# Nanobody variants against Thalassospira RecA

The target was the recombinase RecA from Thalassospira.

Target sequence: MKNYIQAGSSLLFVNATGATIASGSPVVVGSQIGVAAVDIADGESGTVQMCDVFSLPKSAGSAIVQGDAVIFDVAASAFVPSSEAPAEGDIVGACTAWEAAESAATSVVVKINTGVGTVTPA

Starting nanobody, numbered sequentially along the chain: EVQLVESGGRLVRTGGSLRLSCAASGSISNIYEMGWFRQAPGKEREVVALIHPPKEKSWHADFVKGRFTISRDNAKNTVYLQMNSLKPEDTAVYYCAARVNGQVDWYWGQGTQVTVSS

Backbone model:
Amino acid sequence: MKNYIQAGSSLLFVNATGATIASGSPVVVGSQIGVAAVDIADGESGTVQMCDVFSLPKSAGSAIVQGDAVIFDVAASAFVPSSEAPAEGDIVGACTAWEAAESAATSVVVKINTGVGTVTPA
Amino acid sequence: EVQLVESGGRLVRTGGSLRLSCAASGSISNIYEMGWFRQAPGKEREVVALIHPPKEKSWHADFVKGRFTISRDNAKNTVYLQMNSLKPEDTAVYYCAARVNGQVDWYWGQGTQVTVSS
């Protein structure tokens, strides 16, 4: 095949956020959520995982049920249940809760990019 | 690159009150979540109350609701935990914690001991 490039489980991400992205951190990639495989300094490139299941930050306060189409709250850099109202820039429908998380939990197990994702408009 | 310093833990009697404080320093402009956890002997660390500076929201665990209040002094980057109606089961080491943008893990203070005598 002349048009094959690579397996699609990871991509090279150029960090232009102004801060170092720590290994294991969620990373916004368009309408999807990646997970940094290594620390990525500002202005540098690094591998970001684009599939599979990770334990990622969750905002406390609301429970997430298994299978929920969780929202990534960009301002908090954390997931919230789909029942929350998204704010401008939040990513809706890209990820699915792989396990339930109680209201007090500060992390949630998520399968990333199970959906296309939508960036919430202004 | 965030440093957290707790203060205010001491021995108090059941029904008493106590105020904990936590001063944040370093690269603090990126803090998106900050607050208090506690750990009693032989138990796992548990979240007590959190404040979300970008959203200007706070949250309290059910076991402290109505008794503890988290607040923040934006000018001093200091978070407080007002603890009222203290019970012996509130005895624990209380830790200040903060999360910054682009990071998964918490920064932790060294903890302050709160002991509630019957």

Every structure and effect on binding reported here was computed, not measured in an experiment.

## Step 1: Q103G

Q103G, in the binder's CDR3, seemed to diminish predicted affinity. The glutamine had only grazed target A22 and S25, yet the glycine variant could not be placed reliably on the target. Such light contacts hardly explained the loss, although glycine may have made the loop too flexible. The starting design remained the running best.

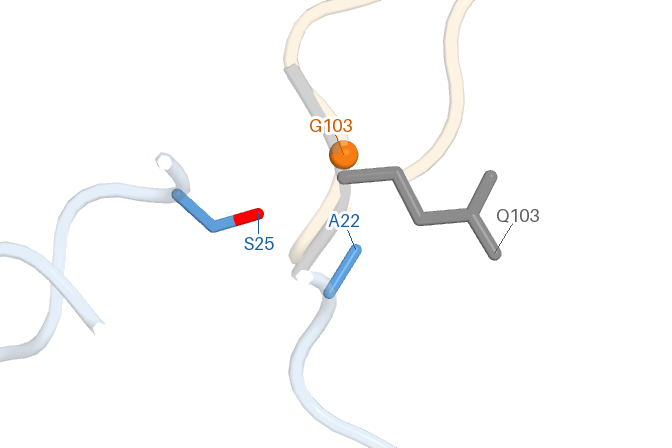
Q103G near target A22 and S25, with the old side chain in gray, the new one in orange and target residues in blue. Each close-up shows one of several predicted models, with close polar atoms joined by dashes; only those that persist from model to model count as bonds in the text.

## Step 2: R99G

Applied to the running best, R99G disfavored modelled binding. This CDR3 arginine had hydrogen-bonded to the backbone of target K58 and T106. Glycine has no side chain to offer backbone carbonyls, which may be why the variant had no well-defined binding mode. The arginine was kept.

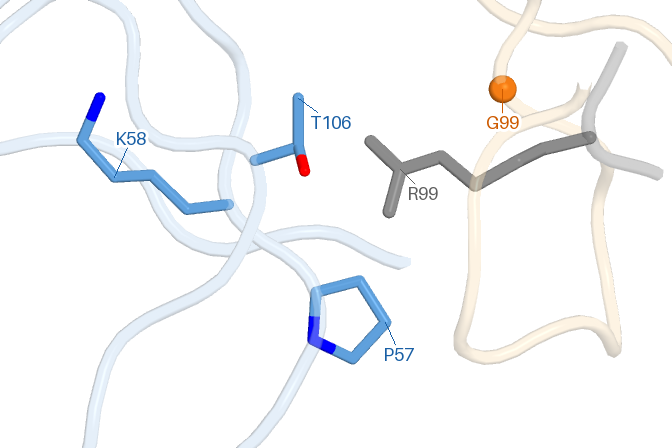
R99G near target P57, K58 and T106.

## Step 3: E33H and R99N

On this prediction, E33H with R99N would make binding weaker. Binder E33, in CDR1, had lain at the fringe of target S59 and A60, while binder R99 had bonded to the target backbone. Asparagine is polar but perhaps too short to do the same. The variant gave no dependable structure, and both edits were dropped without their effects being separated.

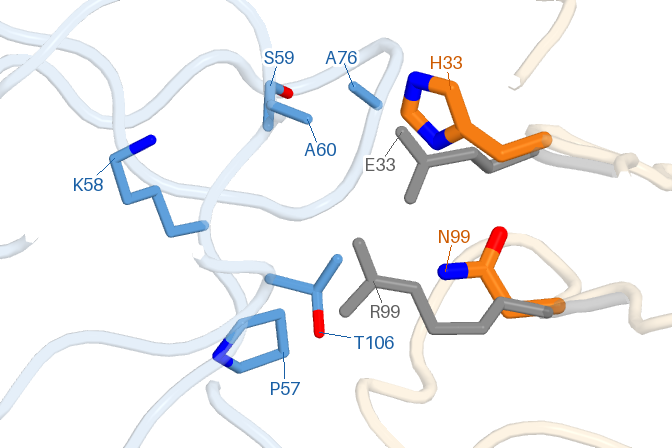
E33H and R99N laid onto the earlier design's pose, near target K58, S59, A60 and T106.

## Step 4: Y32W and E33R

By the model's reckoning, the Y32W and E33R variant was a weaker binder than the running best. Binder Y32 had rested against target A76 and S77 and hydrogen-bonded to the A76 backbone. The edits put a larger ring and a reversed charge side by side in CDR1. Either could have been responsible, and the variant, whose placement was uncertain, was set aside.

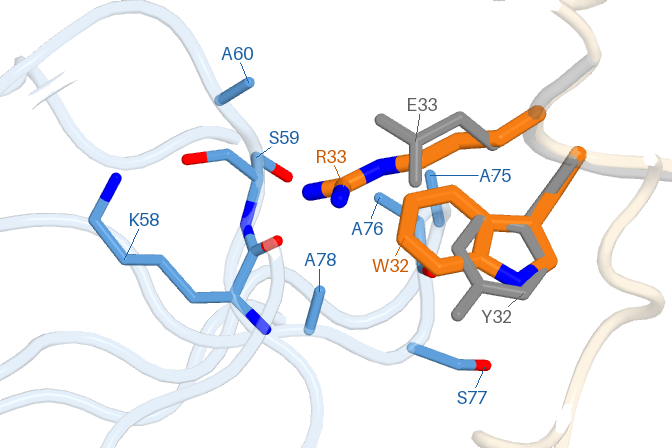
Y32W and E33R laid onto the earlier design's pose, near target S59, A60, A76 and S77.

## Step 5: Y32V

The predicted effect of Y32V on binding was strongly favorable. Valine still lay against target A76 but gave up the tyrosine's hydrogen bond. Binder R99 switched its hydrogen bonds from the backbone of target K58 and T106 to that of target A76 and S77, and binder N101 gained a hydrogen bond to target S77.

The smaller side chain probably made room for CDR3 to reach this patch, so that losing a local bond allowed a better arrangement overall. The variant became the running best.

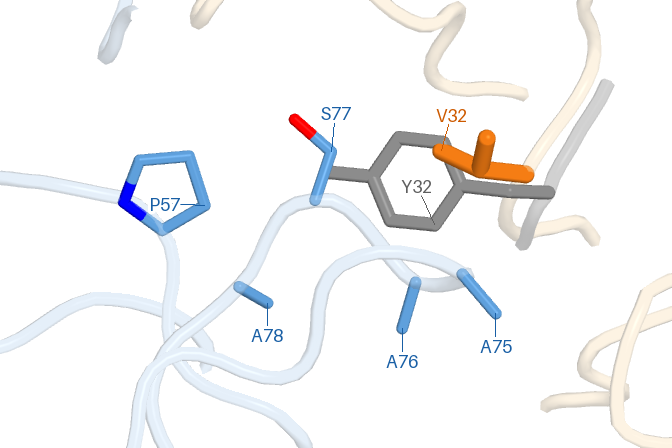
Y32V near target P57, A75, A76, S77 and A78.

## Step 6: H52T and G102Y

H52T and G102Y in the binder together strengthened predicted binding to the target. In CDR2, the histidine had lain against target S59, whereas threonine met target A76. In CDR3, tyrosine added packing against target T17 and I21 while its backbone kept the glycine's hydrogen bonds to target A22 and S25.

Binder Q103 lost its packing with target A22, as did binder V104 with target S25 and P57. Burial of the new ring may have outweighed those losses, but neither edit was tested alone. Both were carried forward.

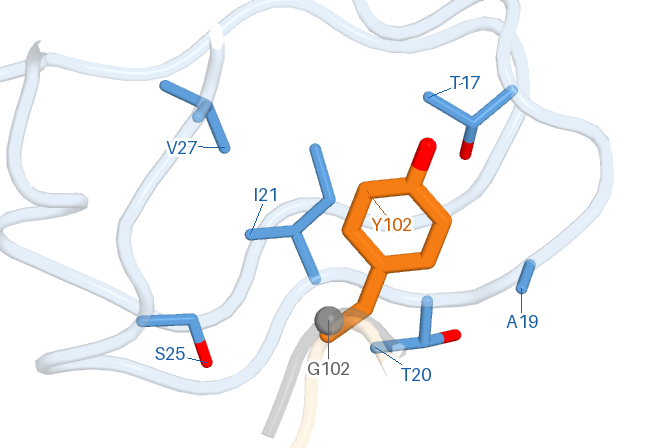
G102Y near target T17, I21 and S25.

## Step 7: P54Y and R99Y

P54Y with R99Y seemed to diminish computed affinity sharply. Binder P54, in CDR2, had sat against target A75, and binder R99 had lain along target P57 while bonding to the A76 and S77 backbone. No reliable complex emerged. Bulky rings may have fitted poorly at either site, and neither edit was kept.

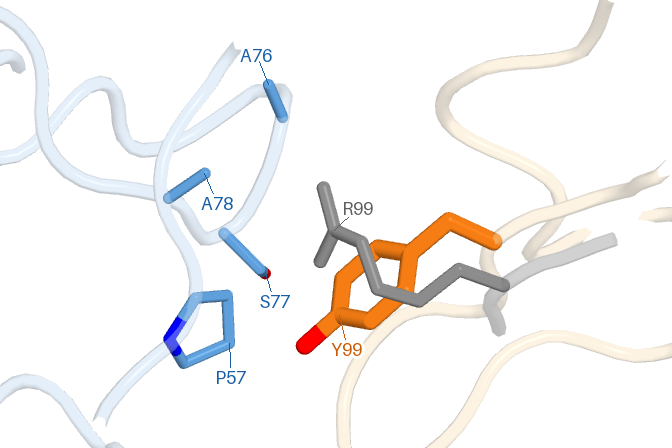
R99Y near target P57, A76, S77 and A78.

## Step 8: E33T

Applied to the running best, E33T was roughly binding-neutral in the model. Glutamate had only brushed target A60, and threonine made no persistent contact. Binder V104 shifted its packing from target G24 to P57. The negative charge therefore appeared dispensable, but the running best stayed unchanged.

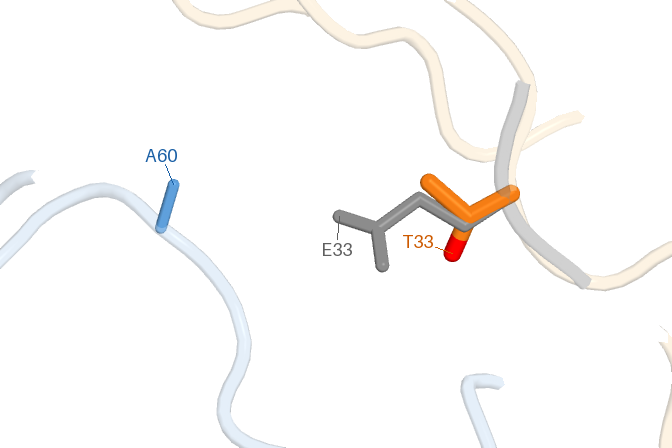
E33T near target A60.

## Step 9: R99I and Y102N

On this prediction, R99I with Y102N would make binding much weaker. The variant could not be positioned with confidence and was discarded. Isoleucine cannot donate the arginine's hydrogen bonds to target A76 and S77, and asparagine lacks the ring that had covered target T17 and I21, so either edit may have contributed.

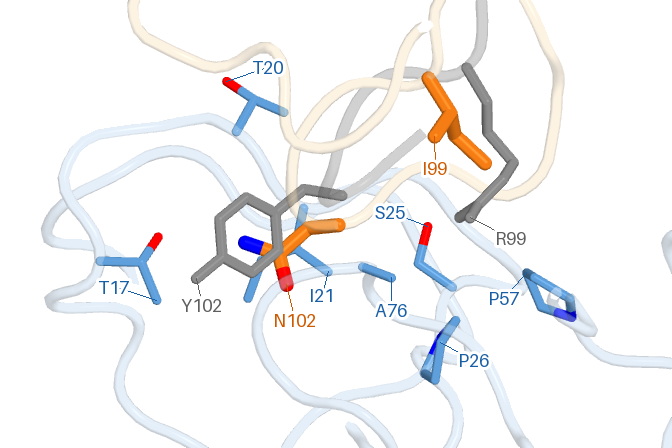
R99I and Y102N near target T17, I21, P57 and A76.

## Step 10: R99Q and N101L

By the model's reckoning, the R99Q and N101L variant was a far weaker binder than the running best. Glutamine scarcely reached target P57 and lost the bonds to the target backbone, while leucine replaced a hydrogen bond to target S77 with simple packing. Binder T52 also left target A76. A new salt bridge from binder K55 to target D90 apparently did not compensate, and the edits were dropped.

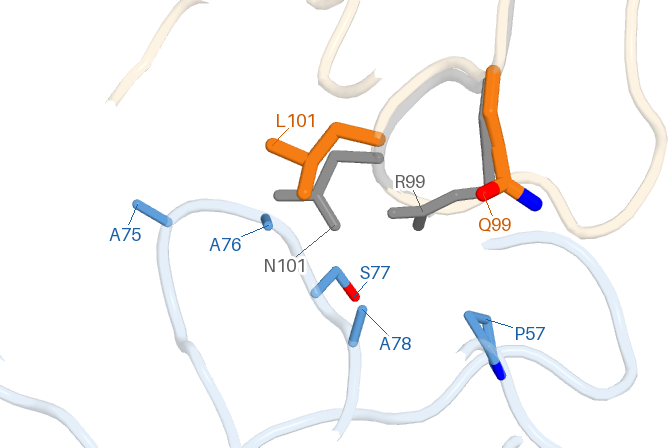
R99Q and N101L near target P57, A76 and S77.

## Step 11: R99Q and N101R

The computed effect of R99Q with N101R on binding was detrimental. Glutamine held no lasting contact, and binder T52 again lost target A76. The new arginine at binder position 101 bonded to the backbone of target V74 and A75 instead of to S77.

The setback was smaller than with leucine in step 10, suggesting that hydrogen bonds to this stretch of backbone were useful even from another position. The running best was nonetheless retained.

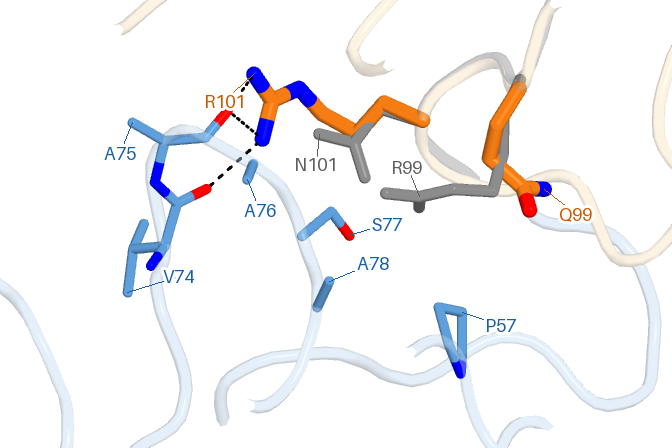
R99Q and N101R near target P57, V74, A75 and S77.

## Step 12: Q103L

Q103L in the binder weakened modelled binding to the target. Glutamine had skimmed target T20, A22 and S25, while the leucine residue hydrogen-bonded to S25 through its own backbone. These contacts did not explain the decline, and glutamine stayed.

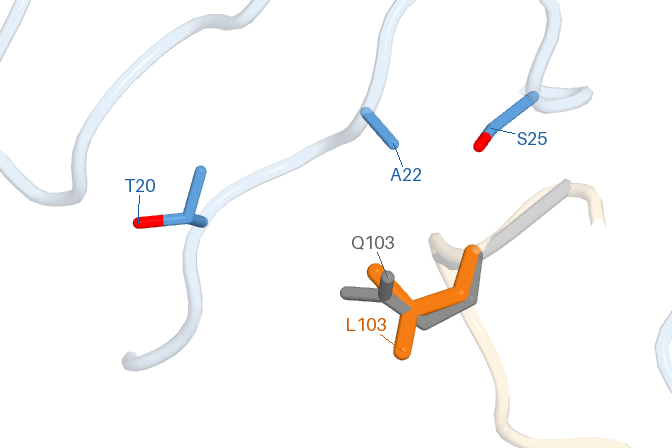
Q103L near target T20, A22 and S25.

## Step 13: R99S and N101G

R99S with N101G seemed to diminish predicted affinity greatly. The edits cut back the CDR3 side chains that had bonded to target A76 and S77, and no trustworthy arrangement was found. Serine probably lacked the necessary reach, and glycine offered no side-chain donor. Neither was adopted.

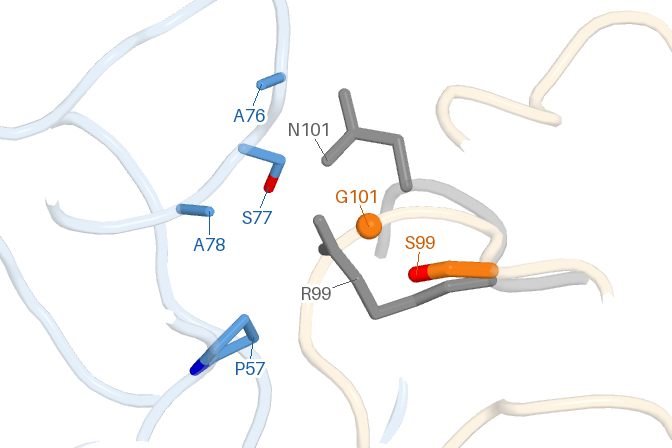
R99S and N101G laid onto the earlier design's pose, near target P57, A76 and S77.

## Step 14: V32L

Applied to the running best, V32L disfavored predicted binding. Leucine contacted target A76 as valine had, but binder T52 and P54 lost their packing with target A76 and A75, respectively, and binder N101 lost its bond to target S77. As with the original tyrosine, a larger side chain may have kept neighboring residues from settling onto the target. Valine was kept.

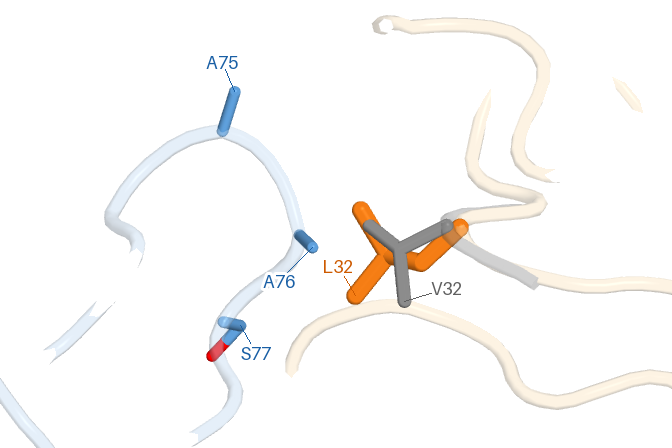
V32L near target A75, A76 and S77.

## Step 15: N30I and R99K

On this prediction, N30I with R99K would make binding far weaker. Binder N30, in CDR1, had made marginal contact with target A19, and isoleucine made none consistently. Lysine preserved the positive charge and the packing against target P57, but not the bonds to the A76 and S77 backbone. Packing also lapsed between binder T52 and target A76, and between binder K55 and target D73.

Charge alone seemed unable to replace arginine's branched hydrogen-bonding tip, although N30I could have contributed. Both edits were dropped.

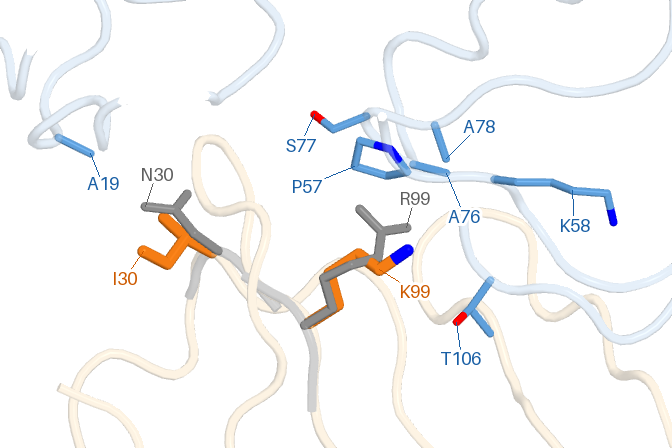
N30I and R99K near target A19, P57, A76 and S77.

## Step 16: L50Q and Q103Y

By the model's reckoning, the L50Q and Q103Y variant was a weaker binder than the running best. Both original residues had touched the target only lightly. The new CDR2 glutamine met target A60 and bonded to its backbone, while the tyrosine lay against target A22 and bonded through its own backbone to target S25.

Binder V32 also gained packing with target A75, binder E33 a hydrogen bond to target S59, and binder K55 a salt bridge to target D90. These gains left the poorer outcome unexplained, and the variant was not kept.

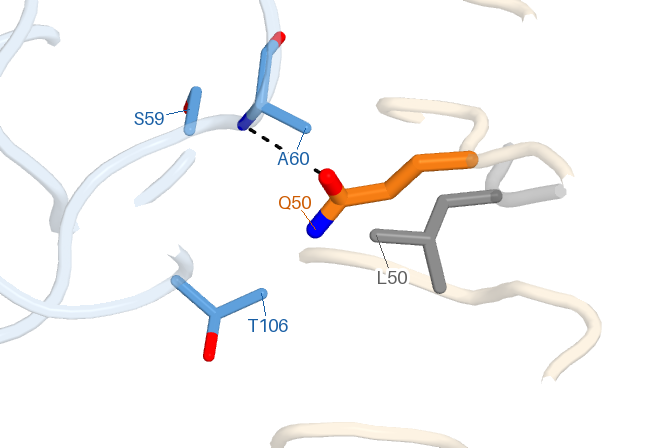
L50Q near target S59, A60 and T106.

## Step 17: K57E and W106H

The predicted effect of K57E with W106H on binding was favorable. Binder K57, in CDR2, had just reached target E84, whereas glutamate made no stable contact. In CDR3, histidine only grazed target T106, against which tryptophan had packed. Binder V104 moved from target G24 back to S25 and P57.

The smaller ring may have let CDR3 settle differently, but the contacts gave no clear explanation and neither edit was isolated. Both were carried forward.

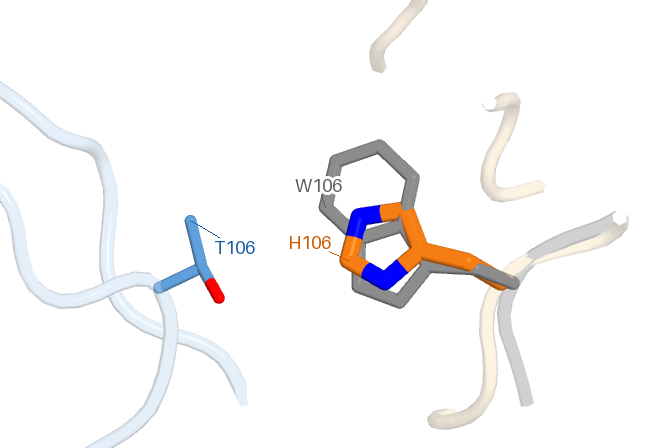
W106H near target T106.

## The overall best design

The step 17 variant ranked highest, with predicted binding far better than that of the start and a confidently modelled interface. It carried Y32V, H52T, K57E, G102Y and W106H.

Final sequence: EVQLVESGGRLVRTGGSLRLSCAASGSISNIVEMGWFRQAPGKEREVVALITPPKEESWHADFVKGRFTISRDNAKNTVYLQMNSLKPEDTAVYYCAARVNYQVDHYWGQGTQVTVSS

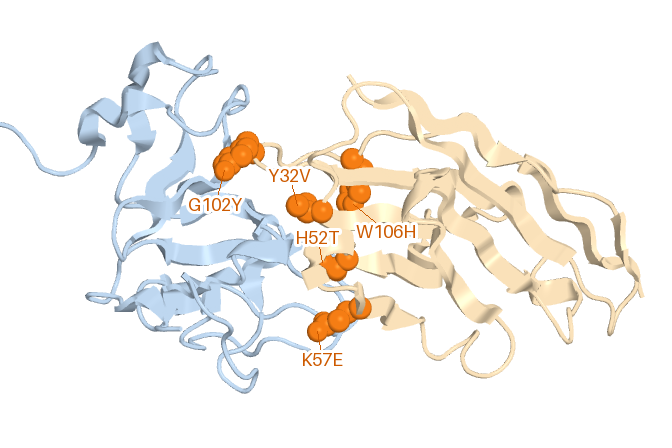
The whole final complex, with the target in pale blue, the binder in pale orange and side chains that differ from the start as orange spheres.

## What the predictions favor

The predictions favored a binder fitted closely around target A75, A76 and S77. A compact valine at binder position 32 packed there alongside T52 and P54, while binder R99 bonded to the target backbone and binder N101 to target S77.

Nearby, aromatic binder Y102 covered target T17 and I21, and the CDR3 backbone bonded to target A22 and S25. Binder K55 formed a salt bridge with target D73, and binder V47, W59 and V104 supplied nonpolar packing, although these positions were never varied.

The predictions argued against side chains larger than valine at binder position 32, and against replacing binder R99 or Q103. Every such change ranked lower, though often alongside another edit. Added contacts alone did not ensure a better design.